Biochemist: The target is thioredoxin from Pseudomonadota: MSEHIVNVTDASFEQDVLKADGPVLVDYWAEWCGPCKMIAPVLDEVARDYQGKLKVCKLNIDENQDTPPKYGVRGIPTLMLFKDGNVEATKVGALSKSQLAAFLDANI

The starting binder is a nanobody, numbered sequentially along its chain: EVQLVESGGGLVQTGDSLRLSCAASGSVSVGGLVAWFRQAPGKQRELVARVKSDDRTEYADFAKVRFTISRDTAKQTVYLQMSSLRPEDTAVYYCAVPTPYASYWGQGTQVTVSS

Predicted structure:
Amino acid sequence: MSEHIVNVTDASFEQDVLKADGPVLVDYWAEWCGPCKMIAPVLDEVARDYQGKLKVCKLNIDENQDTPPKYGVRGIPTLMLFKDGNVEATKVGALSKSQLAAFLDANI
Amino acid sequence: EVQLVESGGGLVQTGDSLRLSCAASGSVSVGGLVAWFRQAPGKQRELVARVKSDDRTEYADFAKVRFTISRDTAKQTVYLQMSSLRPEDTAVYYCAVPTPYASYWGQGTQVTVSS
Repeated sequence: MSEHIVNVTDASFEQDVLKADGPVLVDYWAEWCGPCKMIAPVLDEVARDYQGKLKVCKLNIDENQDTPPKYGVRGIPTLMLFKDGNVEATKVGALSKSQLAAFLDANI
Repeated sequence: EVQLVESGGGLVQTGDSLRLSCAASGSVSVGGLVAWFRQAPGKQRELVARVKSDDRTEYADFAKVRFTISRDTAKQTVYLQMSSLRPEDTAVYYCAVPTPYASYWGQGTQVTVSS
């Protein structure tokens, strides 16, 4: 887990994601999810590259069962961009670094 | 778009049977690995049963005798036949399909077993 990535929970989601200053990318994941493991190093790189421009968070859906249904998460990995407490964009499925960067640049 | 829709749940009594269905559409297929999971309030999601592409099945210990997973690939549908239901089987039941890029599930179907 990168020092630039914040682990969030159902209890911390409001403070860490919805009330954050600036855009927040949330990665919904689970330990059993192979594709989630494929993008973990990509997220570490992006968290570092976008430091100061973007807060990157991860939410384990097995340990945090209230938030994923609230935001309609029915597949993982899901990358969900929040701005000012609102969902700005959502992408389901593993992405390359260039695809993730394009997604972020289009929406932040 | 991937779509999985579970159905067949409901309120039943201890000892009753239910058959759950999971209909797949879009770019997802039920010909490969497919699983049923369940999640009771405040509990971790747990495997119930899976069927592999070679049609071999695996069951959680609590399900081995009482539940049967099956599928009809022509209809793109997966089934979970549940018998001898108990209050501890009360949960939302989800079907799940892994792909190379993501794992998907539906909205779930509620099963409630009254004592």

Where do they meet?

Structural biologist: At a patch of target loops including W32, I61, D62, Q65, V73 to P77, G93 and A94, bordered by helical P35 and M38 and strand residue V92. The binder's Y101, S103 and W105 make backbone hydrogen bonds with target A94, I76 and R74 respectively, while its framework residues Q39, K43, Q44 and R45 reach target Q65, D62 and W32. Every structure and binding outcome here is a computer prediction, not a measurement.

Biochemist: Briefly, what does Y to T at position 101, in the binder's CDR3, do to binding?

Structural biologist: No predicted effect. Threonine keeps the backbone bond to target A94 and leans on G93, while framework contacts with target Q65 thin out. The ring seems dispensable, but the parent sequence, our best so far, stays.

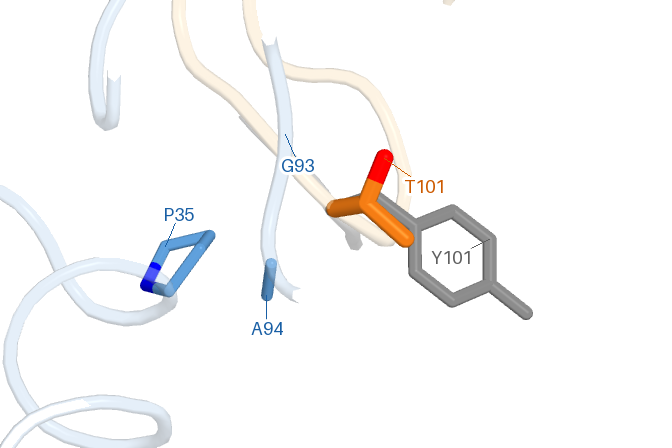
Y to T at position 101 near target P35, G93 and A94, with the old side chain gray, the new orange and target residues blue. Each close-up shows one of several predicted models, with close polar atoms joined by dashes; the description keeps to bonds found in a majority of the models.

Biochemist: Estimate how S to V at position 103, also in CDR3, affects binding.

Structural biologist: It likely improves it, and this mutant becomes the parent sequence. Both residues touch target W32 and bond to I76 through the backbone. Valine's nonpolar branch probably suits the tryptophan ring better than a hydroxyl does.

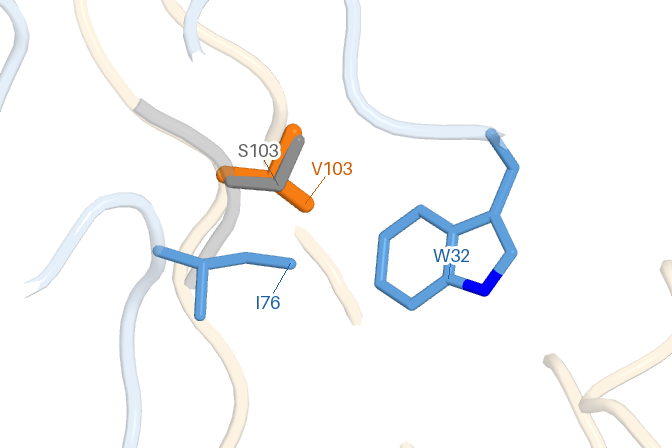
S to V at position 103 beside target W32 and I76.

Biochemist: Is Y to Q at position 101, with A to W at position 102, favourable?

Structural biologist: No, it is predicted to be strongly unfavourable, with no reliable bound arrangement. The binder's A102 lightly brushes target P35, I76, P77, V92 and G93, so tryptophan may not fit, though neither substitution is isolated here.

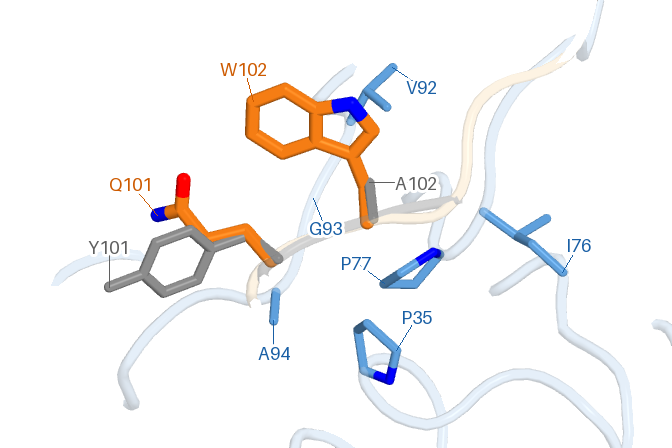
Y to Q at position 101 and A to W at position 102, with target P35, I76, P77, V92, G93 and A94.

Biochemist: What is your best estimate for Y to N at position 101?

Structural biologist: Binding is preserved, by this estimate, and the parent sequence stays. The bond to target A94 survives, as befits a main-chain interaction that needs no particular side chain.

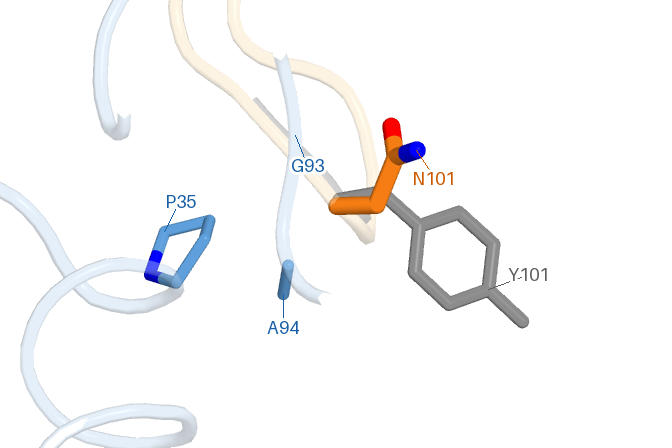
Y to N at position 101 near target P35, G93 and A94.

Biochemist: How does P to F at position 100, in CDR3, alter recognition?

Structural biologist: Predicted recognition is unchanged. Proline grazes target P35 and M38, whereas phenylalanine rests against M38, and the binder's W105 gains contact with target W32. The extra contact brings no clear benefit, so we keep proline.

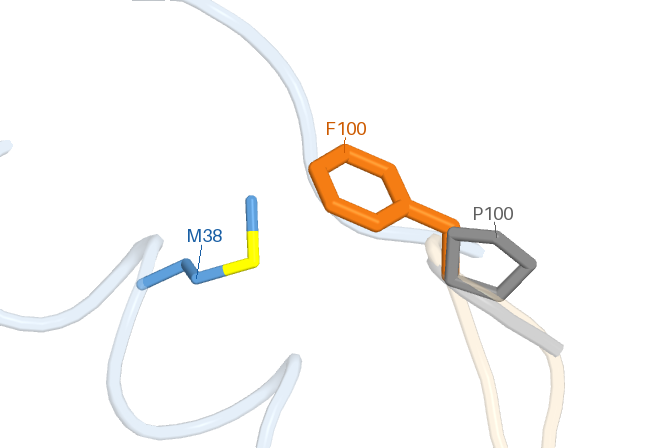
P to F at position 100 beside target M38.

Biochemist: Is the binder worse than the parent sequence after Y to R at position 104, in CDR3?

Structural biologist: No, it is predicted to bind about the same, so tyrosine stays. Arginine also lies against target V92, presumably using its long hydrocarbon stem. The binder's G42 gains a backbone bond to target Q65, while its W105 loses target V73.

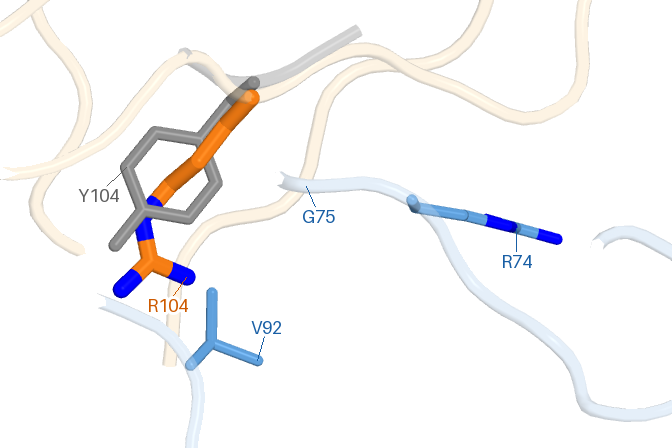
Y to R at position 104 near target R74, G75 and V92.

Biochemist: And V to F at position 103?

Structural biologist: No predicted effect. The ring extends contact from target W32 to C33 and P35, the I76 bond holds, and the binder's R45 gains hydrogen bonds to target I61 and Q65. Valine apparently supplies enough nonpolar surface already, and remains.

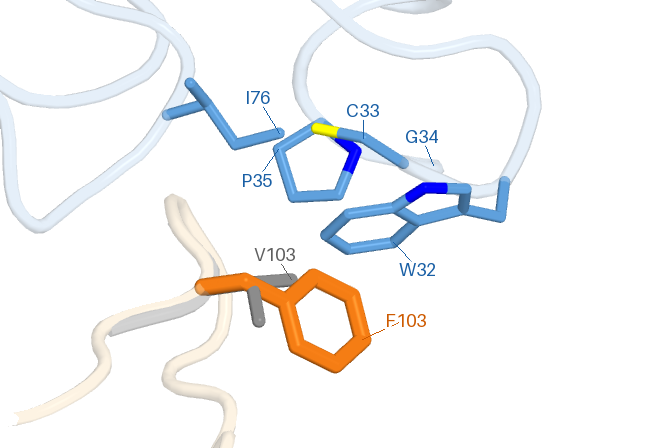
V to F at position 103 near target W32, C33, G34, P35 and I76.

Biochemist: Estimate the effect of T to R at position 57, in CDR2, with V to S at position 103.

Structural biologist: It likely impairs binding. Neither residue at 57 holds a target contact, and serine retains target W32 and I76. Since serine already fares worse than valine on its own, that reversal is the likelier cause.

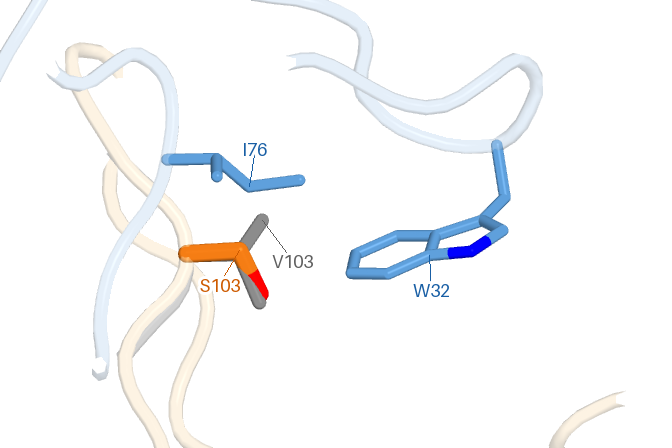
V to S at position 103 beside target W32 and I76.

Biochemist: Is V to A at position 103 a favourable substitution?

Structural biologist: No, the prediction is unfavourable. The backbone bond to target I76 persists, but the side chain no longer presses against W32. A single methyl probably offers too little nonpolar surface.

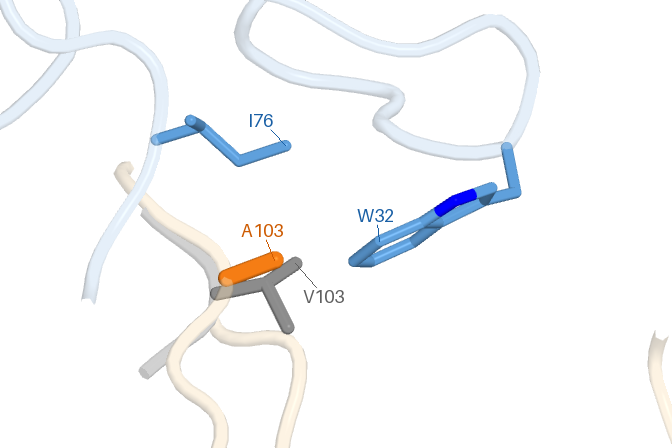
V to A at position 103 beside target W32 and I76.

Biochemist: Does A to I at position 102 strengthen, weaken or preserve binding?

Structural biologist: It weakens it, by this estimate. Isoleucine presses against target G75, I76, V92 and G93, and nearby binder residues gain contacts, but the binder's Y104 loses target V92. I infer crowding: more contact need not mean a better fit.

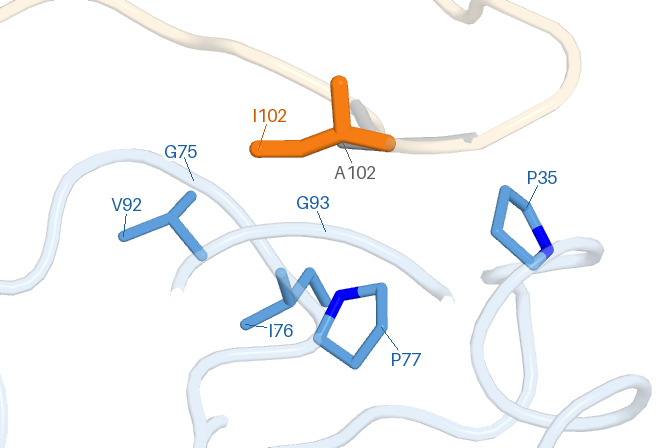
A to I at position 102 among target P35, G75, I76, P77, V92 and G93.

Biochemist: How does Y to D at position 104 change recognition?

Structural biologist: Predicted recognition worsens. Aspartate only skims target R74, G75 and V92. It is probably too short and polar to cover V92 as tyrosine and arginine do.

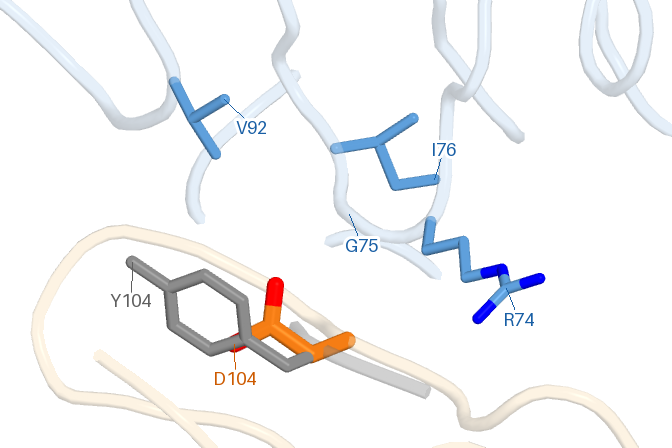
Y to D at position 104 near target R74, G75, I76 and V92.

Biochemist: Is the mutant with T to F at position 99, in CDR3, worse than the parent sequence?

Structural biologist: Yes, it is predicted to bind worse. Either residue merely grazes target P35, and the binder's Y101 even gains contact with target A94. The contacts don't explain the decline.

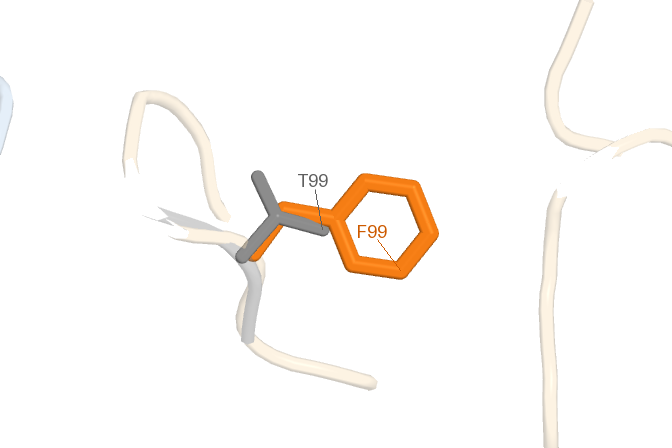
T to F at position 99, with no target residue close enough to draw.

Biochemist: Briefly, A to K at position 102?

Structural biologist: It severely impairs predicted binding, and no dependable complex emerges. Lysine would push a long, charged side chain into the tight, largely nonpolar spot around target I76, P77 and V92, which probably cannot accommodate it.

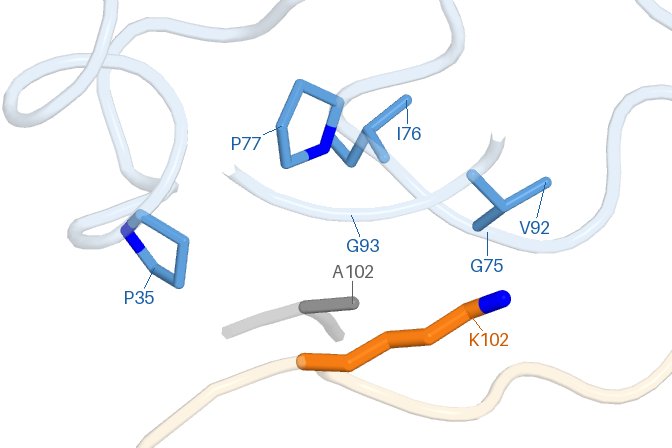
A to K at position 102, laid onto the earlier design's pose among target P35, G75, I76, P77, V92 and G93.

Biochemist: Estimate the effect of K to Y at position 52, in CDR2, with Y to T at position 101.

Structural biologist: It likely improves binding, and both substitutions enter the parent sequence. Neither residue at 52 steadily touches the target, and threonine retains the bond to target A94, so contacts offer no explanation. Threonine alone is neutral in the starting binder, but the tyrosine is never tested alone, so credit goes to the pair.

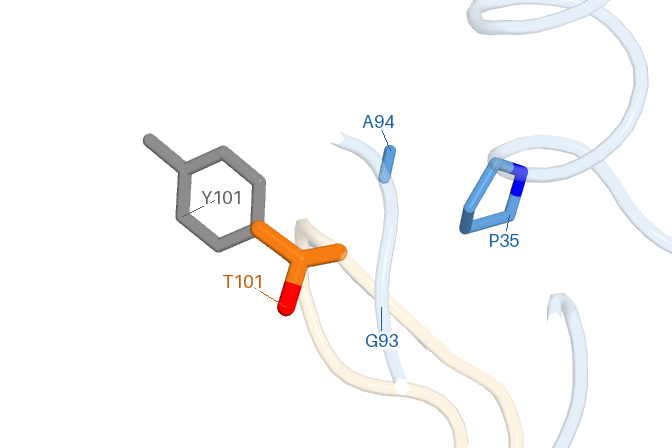
Y to T at position 101 near target P35, G93 and A94.

Biochemist: Is V to D at position 103, with Y to S at position 104, favourable?

Structural biologist: No, it is predicted to be unfavourable. Aspartate keeps the contacts with target W32 and I76 but sets a charge beside the ring, while serine loses target V92. The framework gains hydrogen bonds to target D62 and Q65 but sheds other contacts. Either substitution could be responsible.

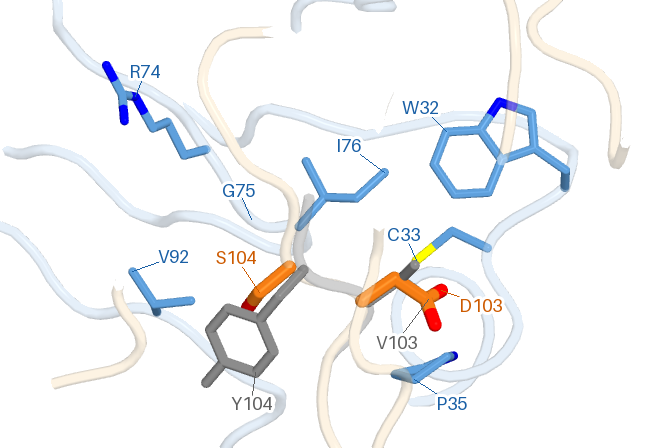
V to D at position 103 and Y to S at position 104, with target W32, C33, P35, R74, G75, I76 and V92.

Biochemist: Your best estimate for Y to H at position 52, with A to D at position 102?

Structural biologist: Binding weakens greatly, by this estimate, leaving no trustworthy pose. The binder's Y52 has no lasting target contact, whereas aspartate would put a charge into A102's cramped site. Given the other mutants at 102, I suspect aspartate, though this pair cannot prove it.

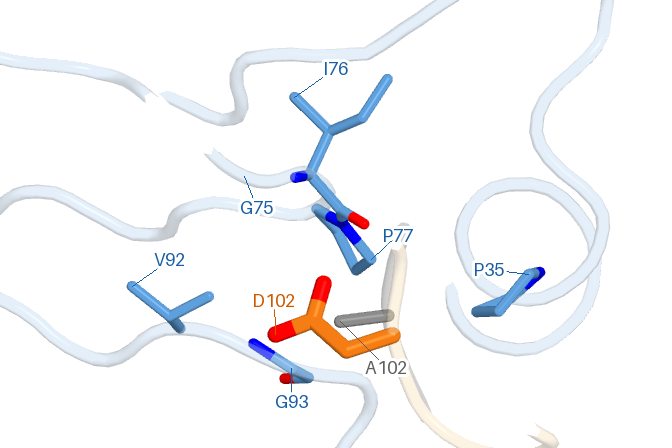
A to D at position 102, laid onto the earlier design's pose among target P35, G75, I76, P77, V92 and G93.

Biochemist: What does P to W at position 100 do to recognition?

Structural biologist: Predicted recognition worsens. Like proline, tryptophan only brushes target P35 and M38, missing phenylalanine's closer fit against M38. Its bulk gains nothing, though the contacts don't show why it hurts.

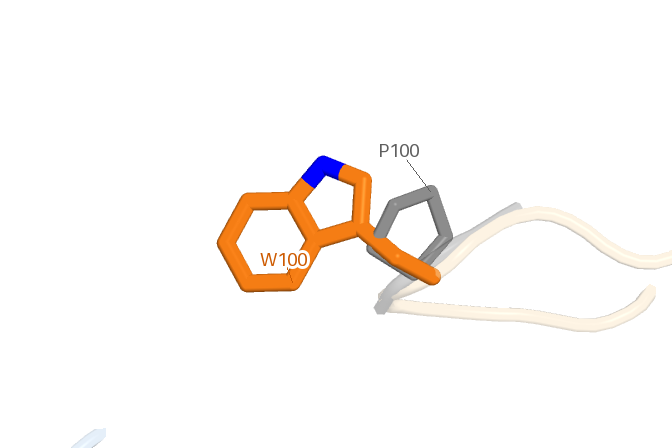
P to W at position 100, with no target residue close enough to draw.

Biochemist: Is the current parent sequence a worse binder after V to A at position 103?

Structural biologist: Yes, it is predicted to bind worse. This time alanine keeps both target W32 and I76, while the binder's Y104 gains target G75 and its K43 loses the bond to target Q65. Merely touching W32 seems insufficient; the amount of nonpolar surface probably matters.

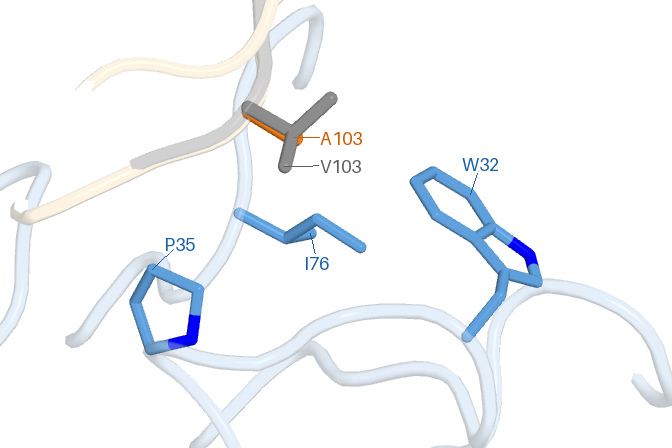
V to A at position 103 near target W32, P35 and I76.

Biochemist: Briefly, P to F at position 98, in CDR3?

Structural biologist: It improves predicted binding and is carried forward. Proline has no steady target contact, while phenylalanine settles against target W32. That aromatic pairing plausibly outweighs the loss of the binder's K43 bond and Q39's close packing with target Q65.

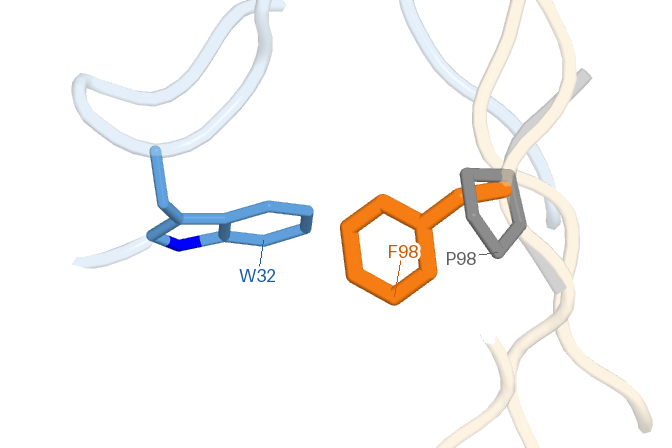
P to F at position 98 beside target W32.

Biochemist: Which design is best overall?

Structural biologist: That last mutant, carrying Y52, F98, T101 and V103. It is predicted to bind far better than the starting nanobody, although confidence in its interface is only moderate.

Its sequence is: EVQLVESGGGLVQTGDSLRLSCAASGSVSVGGLVAWFRQAPGKQRELVARVYSDDRTEYADFAKVRFTISRDTAKQTVYLQMSSLRPEDTAVYYCAVFTPTAVYWGQGTQVTVSS

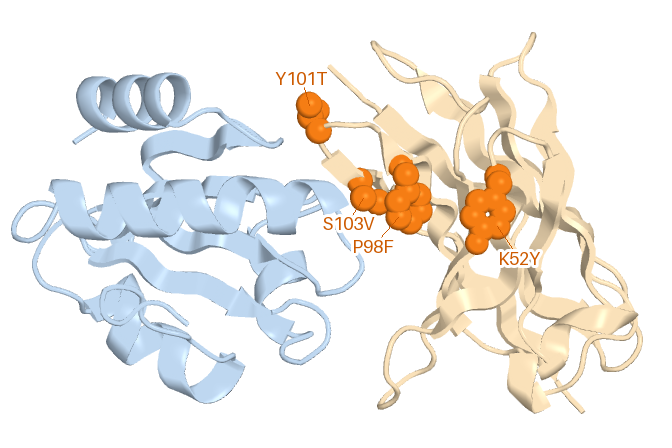
The final complex, with the target pale blue, the binder pale orange and side chains that differ from the start as orange spheres.

Biochemist: So what does this target want from a binder?

Structural biologist: The predictions favor nonpolar cover for target W32, from phenylalanine at binder position 98 and valine or phenylalanine at 103. They favor alanine at 102 and a side chain at 104 long enough to lie on target V92, such as tyrosine or arginine. Position 101 tolerates tyrosine, threonine or asparagine, apparently because its backbone does the work.

The best design keeps the backbone bonds from binder positions 101, 103 and 105 to target A94, I76 and R74. It also keeps W105 against target I61 and V73 to I76, and Q39 bonded to target Q65, though neither binder residue is varied here. Y52 is favored only as tested, alongside T101.

The predictions argue against bulk or charge at 102, alanine or serine at 103, short polar residues at 104, phenylalanine at 99 and tryptophan at 100.